# Editing a nanobody against an LtfC/p132/Gp6 domain

The target is an LtfC/p132/Gp6 beta-sandwich domain-containing protein. The site considered here spans its N-terminal stretch, loops and neighbouring strands.

Target: MTATWRKQEPDVIPLTLWAGEDFVRELVFDGLVGGIPADSTITLKLFDGTGPDAAEIGSWPASIVGTDVKWSVDHAVADAIPTPGGYRLMMTVPNPGTPSNPTVERCLALGKLVRK

Starting nanobody: QVQLVESGGGSVQAGGSLRLSCAASGTDVDLNIPGWFRQAPGKEREGVAALDIDFDRTYYADSVKGRFTVSLDNAKNTVYLQMNSLKPEDTALYYCAAVPRRIGDYLDPSQYQYWGQGTQVTVSA

Predicted starting complex, target first:
């Protein structure tokens, strides 16, 4: 095993949905010099499991203002998501000047999706 | 422990090209920000080029834009600096550097953690 030139791996942490609550979350993304480029997206993608064959069962885009990344999902929508499952926090960033790869897609975090 | 080893330096006449290579070895760690630096005799070490592997973005000093290209060959686990249209003022000891986390200034040598020993590039008029 040697040191390797490669992308940083995503964080692996569980995500909890609290029954009956709106899903309200906020984070600050400062991991890219110059801030979050225009037309970037950050999305919580929800799955019916954690394995490679899991089906996407939800897609919750964040609101992005500056470096602030926010979700506010009504409890009726959040309560409808089956659990246990999985999630991925996905970011896309425009990659102008690279026609063969016009956007860069990064998984920032992933893990189990649970309800309590 | 991370070791960076540069290669590909040498002597070339002005207008020529060289390609520097940087191989990483040692402790199993992901190095996601390679940088190239240079130091001429009597001058401070200066940033030349950097690659943010996470976001596929490159950064260049103004003095080398359009002439130098930083790149990564995943299959060979090697970072390159392609230097074209070389000038005598490009003569310097060239260093590969790395940091395993995002930083605020990719061309600031004080923000890099791991360093190679350097490879000499000499450009004759």
């Amino acid at each position: 095993m040697t040191a390797t030139w490669r992308k940083q791996e995503p964080d692996v942490i569980p995500l909890t949905l609290w029954a009956g609550e709106d899903f309200v979350r906020e984070l600050v993304f400062d991991g890219l010099v110059g801030g979050i480029p225009a037309d970037s997206t950050i999305t919580l993608k929800l799955f019916d499991g954690t394995g490679p064959d899991a089906a996407e069962i939800g897609s919750w885009p964040a609101s992005i203002v500056g470096t602030d990344v926010k979700w506010s999902v009504d409890h009726a929508v959040a309560d409808a998501i089956p659990t246990p499952g999985g999630y991925r926090l996905m970011m896309t960033v425009p990659n102008p000047g690279t026609p063969s790869n016009p956007t860069v897609e990064r998984c920032l975090a992933l893990g189990k999706l649970v309800r309590k | 422990q991370v070791q960076l080893v540069e290669s590909g330096g040498g002597s070339v006449q002005a207008g020529g090209s060289l390609r520097l290579s940087c191989a990483a070895s040692g402790t199993d760690v992901d190095l996601n920000i390679p940088g190239w630096f240079r130091q001429a005799p009597g001058k401070e070490r200066e940033g030349v080029a950097a690659l943010d592997i996470d976001f596929d973005r490159t950064y260049y000093a103004d003095s080398v834009k359009g002439r130098f290209t930083v790149s990564l060959d995943n299959a060979k686990n090697t970072v390159y600096l392609q230097m074209n249209s070389l000038k005598p003022e490009d003569t310097a000891l060239y260093y590969c550097a790395a940091v395993p986390r995002r930083i605020g200034d990719y061309l600031d040598p004080s923000q890099y953690q791991y360093w190679g020993q350097g490879t000499q590039v000499t450009v004759s008029a």

All structures and binding effects here, however plausible, are computed rather than measured. Numbering is sequential along each chain, without an antibody scheme. Each candidate edits the best design so far, initially the starting nanobody, whose placement on the target is uncertain.

## R57M

Q: Binder Arg57, in CDR2, has no established contacts. How does R57M alter target recognition?

A: Predicted recognition worsens. Methionine removes charge and hydrogen-bond donors, but neither design docks convincingly, so the cause is unknown.

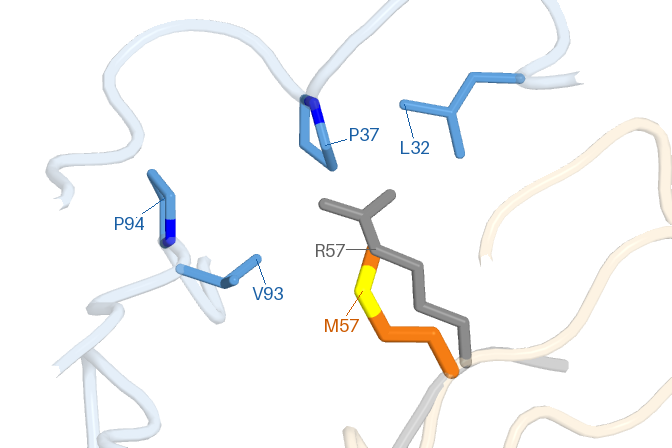
R57M (old side chain gray, new orange) with target Leu32, Val93 and Pro94 (blue). These views use one predicted model apiece and draw its polar contacts as dashes; the description keeps to bonds found in a majority of the models.

## L31D

Q: Binder Leu31, in CDR1, has no known partner yet. Will the target be bound less tightly after L31D?

A: Yes, less tightly, the prediction says. A charge replaces a hydrophobic group, though no dependable pose explains the loss.

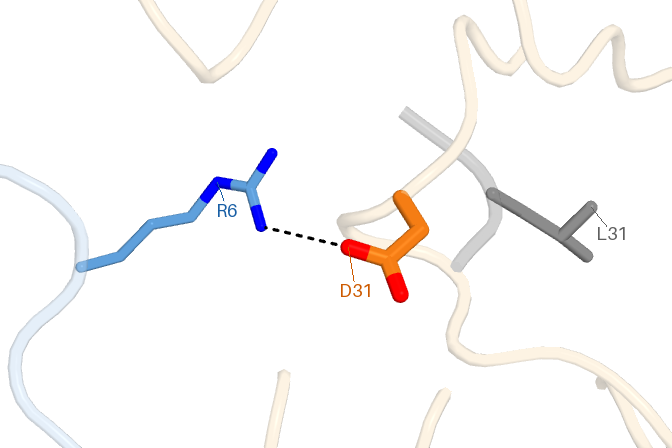
L31D, binders superimposed, with target Arg6.

## I53V

Q: Binder Ile53, in CDR2, is likewise unplaced. Should I prioritize I53V?

A: No, predicted binding falls. The shorter valine may fill space less well, but its contacts are uncertain.

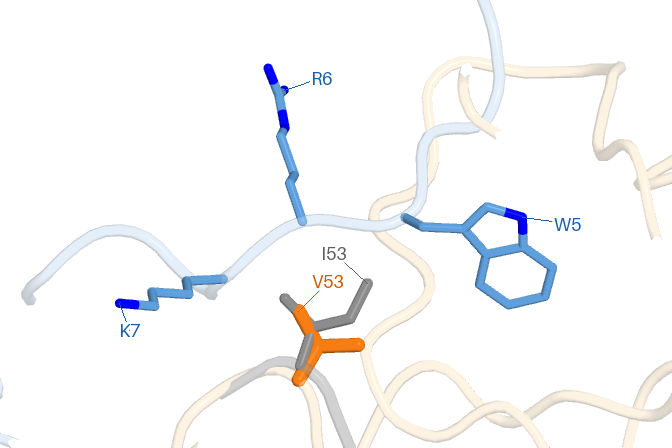
I53V with target Trp5, Arg6 and Lys7.

## G26K

Q: Binder Gly26, in CDR1, has no assigned contacts. What's G26K likely to do to binding?

A: Likely diminish it. Lysine adds charge and restricts the backbone; without a reliable pose, neither can be blamed.

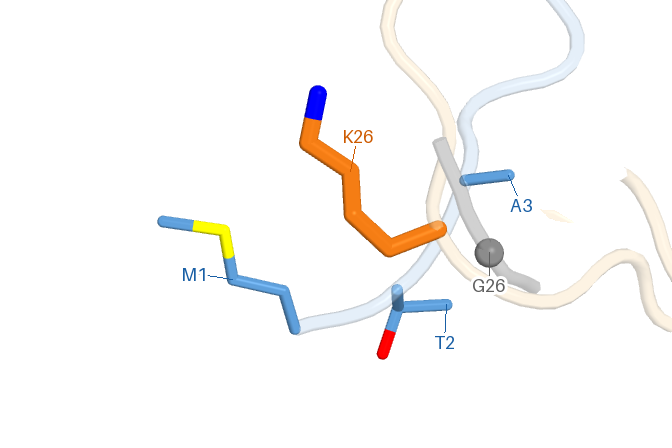
G26K, binders superimposed, with target Met1, Thr2 and Ala3.

## D54Y

Q: The partners of binder Asp54, in CDR2, are unresolved. How does D54Y alter recognition?

A: Modelled recognition worsens. A bulky ring replaces a small acid, and docking stays ambiguous.

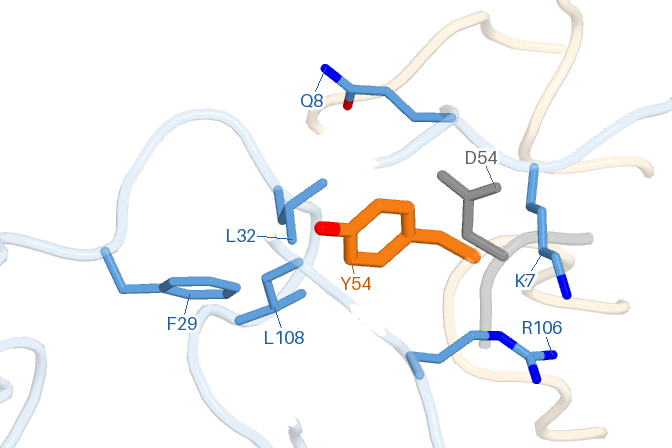
D54Y with target Lys7, Gln8 and Arg106.

## D30Y

Q: Binder Asp30, in CDR1, also lacks known contacts. Will D30Y loosen binding?

A: Yes, looser binding is predicted. Tyrosine may be too large, but the pose is too doubtful to tell.

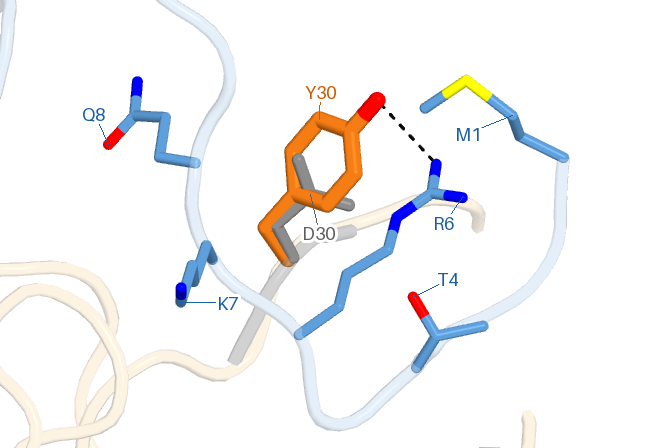
D30Y, binders superimposed, with target Arg6, Lys7 and Gln8.

## L31Y

Q: Binder Leu31 remains unplaced. Should I prioritize L31Y?

A: No, computed binding falls. A larger aromatic group does not substitute for leucine, and no trustworthy contacts show why.

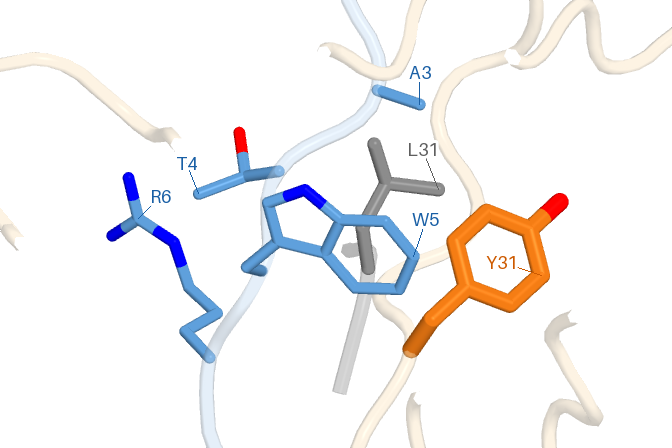
L31Y with target Thr4, Trp5 and Arg6.

## R102L

Q: Binder Arg102, in CDR3, has no settled partner. What's R102L likely to do to binding?

A: Likely diminish it. Leucine lacks arginine's reach and hydrogen bonding, though the placement remains unclear.

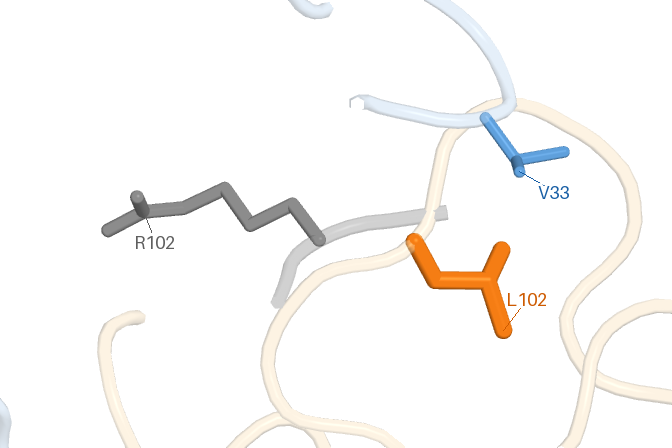
R102L, binders superimposed, with target Val33.

## G104N

Q: Binder Gly104, in CDR3, has no defined contacts. How does G104N alter recognition?

A: Predicted recognition improves, and G104N joins the best design so far. A credible pose emerges, with Asn104 grazing target Asp30, Leu32 and Val33. Such light contact hardly explains the gain; replacing flexible glycine may steady the loop.

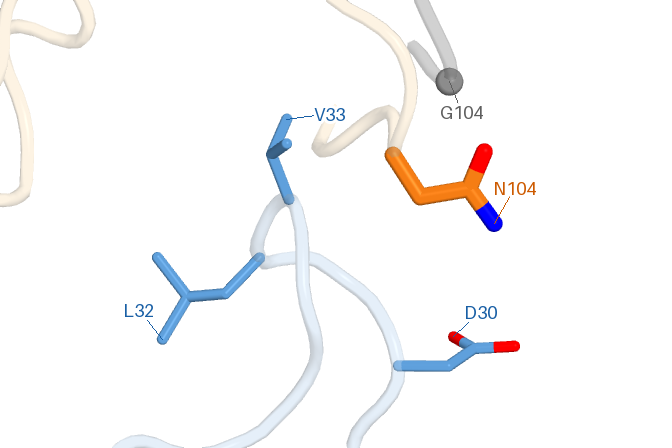
G104N with target Asp30, Leu32 and Val33.

## L31E

Q: Binder Leu31 now rests against target Trp5 and forms backbone hydrogen bonds with Thr4 and Arg6. Will L31E loosen binding?

A: Yes, greatly, in the prediction, and the pose becomes unreliable. Aspartate and tyrosine also fared worse here, suggesting that the space beside Trp5 suits a moderately sized hydrophobic group.

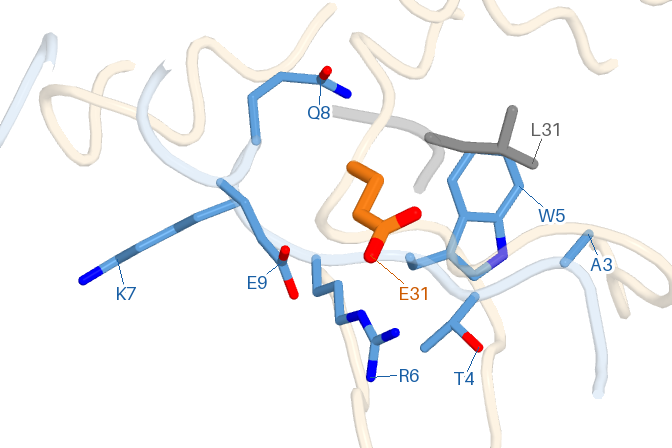
L31E, binders superimposed, with target Thr4, Trp5 and Arg6.

## D30N

Q: Binder Asp30 lies against target Arg6, forming a salt bridge, and its backbone bonds to Gln8. It also sits near the like-charged Glu9. Should I prioritize D30N?

A: Yes, predicted binding rises, and D30N is carried forward. Asn30 loses the salt bridge but keeps the other Arg6 and Gln8 contacts and hydrogen-bonds to the Lys7 backbone. Relief from Glu9 repulsion probably helps, though the earlier tyrosine result suggests that size or bonding geometry matters too.

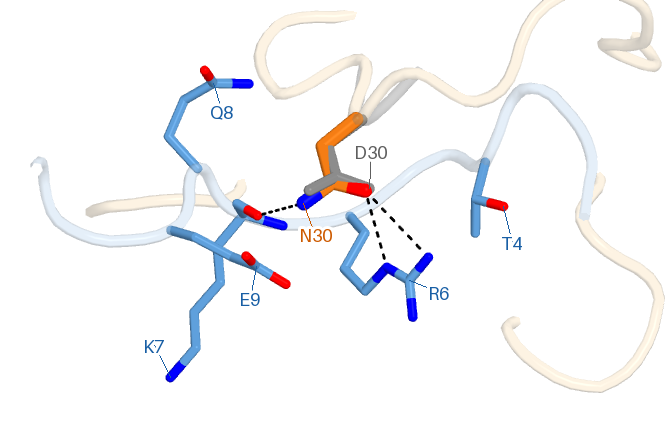
D30N with target Arg6, Lys7, Gln8 and Glu9.

## P34G

Q: Binder Pro34, in CDR1, leans on target Trp5. What's P34G likely to do to binding?

A: Likely little, so proline stays. Glycine only brushes Trp5, and binder Cys22 loses its packing there. New contacts, binder Leu31 with target Thr4 and binder Arg57 with target Leu32, may compensate.

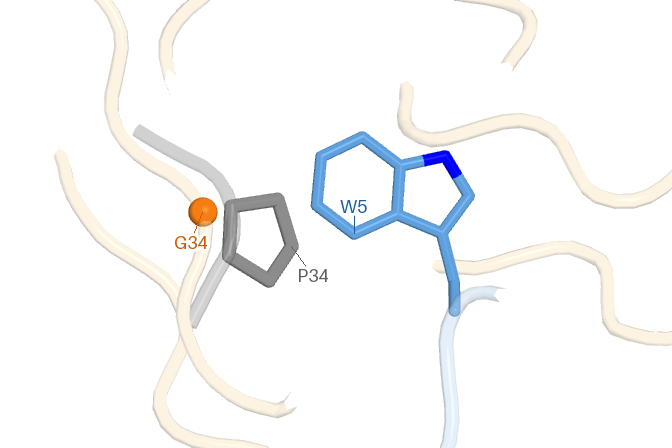
P34G with target Trp5.

## D28L

Q: Binder Asp28, in CDR1, touches target Met1. How does D28L alter recognition?

A: Predicted recognition is essentially unchanged, and aspartate stays. Leucine skims target Thr2 and Ala3 instead, perhaps too loosely for its hydrophobicity to count.

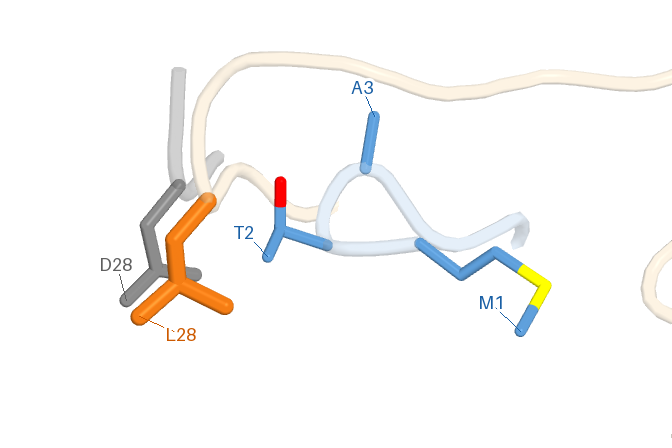
D28L with target Met1, Thr2 and Ala3.

## Y106L

Q: Binder Tyr106, in CDR3, sits against target Val33. Will Y106L loosen binding?

A: No, tighter binding is predicted, and Y106L enters the best design so far. Leucine makes only faint contact with Val33, so the contacts leave the gain unexplained. A smaller residue might let CDR3 settle better.

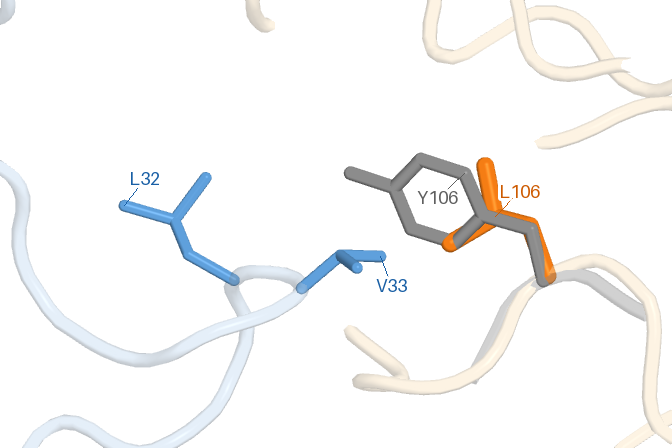
Y106L with target Leu32 and Val33.

## V29T

Q: Binder Val29, in CDR1, contacts target Ala3 and pairs backbones with Thr4. Should I prioritize V29T?

A: No particular reason; predicted binding is about equal, and valine stays. Threonine loses the Ala3 contact but keeps the backbone bond, which probably matters more.

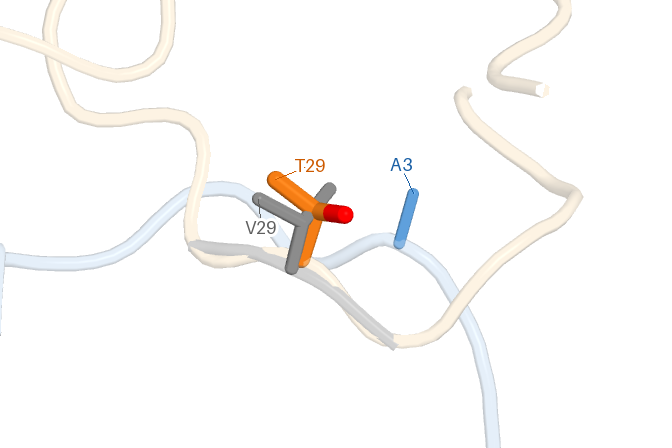
V29T with target Ala3.

## F55H

Q: Binder Phe55, in CDR2, nestles among target Phe29, Leu32, Met91, Val93, Val104 and Arg106. What's F55H likely to do to binding?

A: Likely diminish it sharply, and the binder can no longer be placed reliably. Histidine's smaller, polar ring presumably suits this largely hydrophobic pocket poorly.

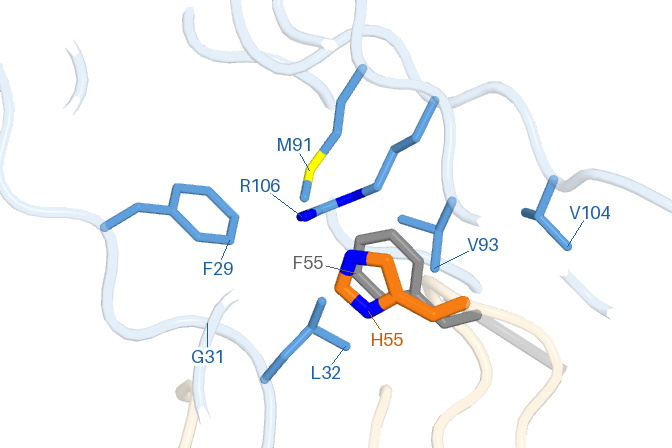
F55H with target Phe29, Leu32, Met91, Val93, Val104 and Arg106.

## D56W

Q: Binder Asp56, in CDR2, hydrogen-bonds to target Asn95. How does D56W alter recognition?

A: Modelled recognition worsens. Tryptophan loses that bond and just grazes target Asn95 and Val104. Binder Gly26 gains a backbone bond to target Thr2, and binder Asp54 meets target Lys7, apparently without making up the loss.

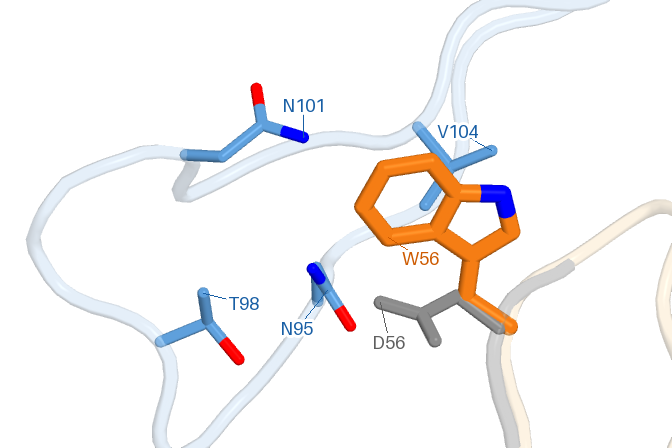
D56W with target Asn95, Thr98 and Val104.

## R102A

Q: Binder Arg102 lies against target Gly31 and hydrogen-bonds to its backbone. Will R102A loosen binding?

A: Yes, far looser binding is predicted, with no dependable pose. Neither alanine nor the earlier leucine can supply a side-chain hydrogen bond, which may explain both losses.

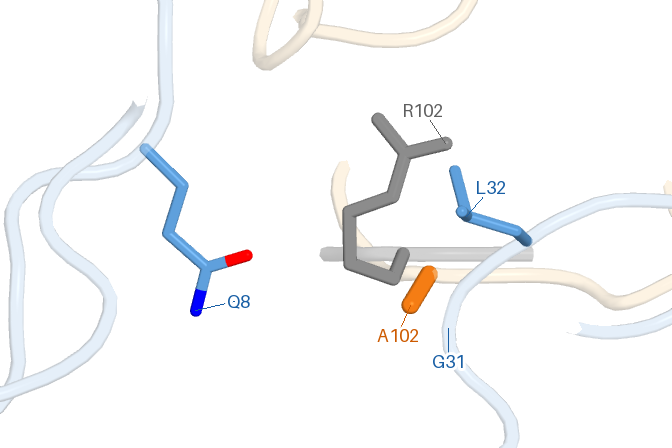
R102A with target Gln8, Gly31 and Leu32.

## The resulting design

The best design overall carries G104N, D30N and Y106L. Its predicted binding is far better than the starting nanobody's, and its modelled interface is moderately confident.

Final nanobody: QVQLVESGGGSVQAGGSLRLSCAASGTDVNLNIPGWFRQAPGKEREGVAALDIDFDRTYYADSVKGRFTVSLDNAKNTVYLQMNSLKPEDTALYYCAAVPRRINDLLDPSQYQYWGQGTQVTVSA

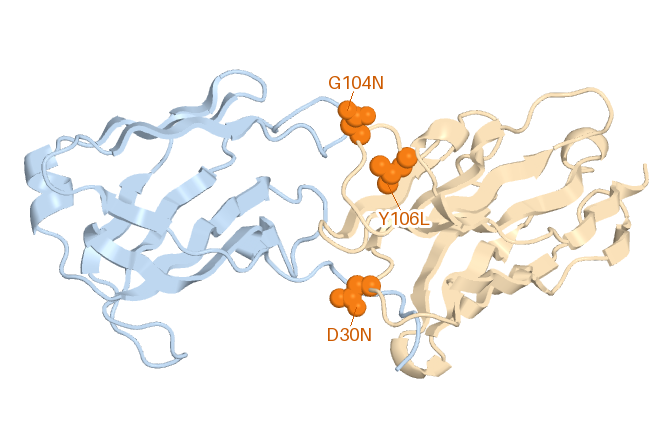
The final complex, target pale blue and binder pale orange, with changed side chains as orange spheres.

## What this target wants

The predictions favor a CDR1 that pairs backbones with the target's N-terminal stretch, with target Trp5 surrounded by hydrophobic binder residues, including Leu31, Ile53 and framework side chains. They also favor phenylalanine at binder position 55, filling the target's hydrophobic pocket.

Among polar positions on the binder, they favor small, neutral Asn30 beside target Arg6 and Lys7, Asp54 for a salt bridge with Arg106, and Asp56 for bonding to Asn95. Binder Arg57, Arg102 and Asn104 hydrogen-bond to the backbones of target Pro94, Gly31 and Asp30, respectively. Leucine is preferred to tyrosine at binder position 106, for unclear reasons.

Binder positions 28, 29 and 34 tolerate the edits tried. The predictions argue against acids or tyrosine at 31, histidine at 55, bulky rings at 30, 54 or 56, lysine at 26, shortening Ile53, and nonpolar replacements for Arg57 or Arg102.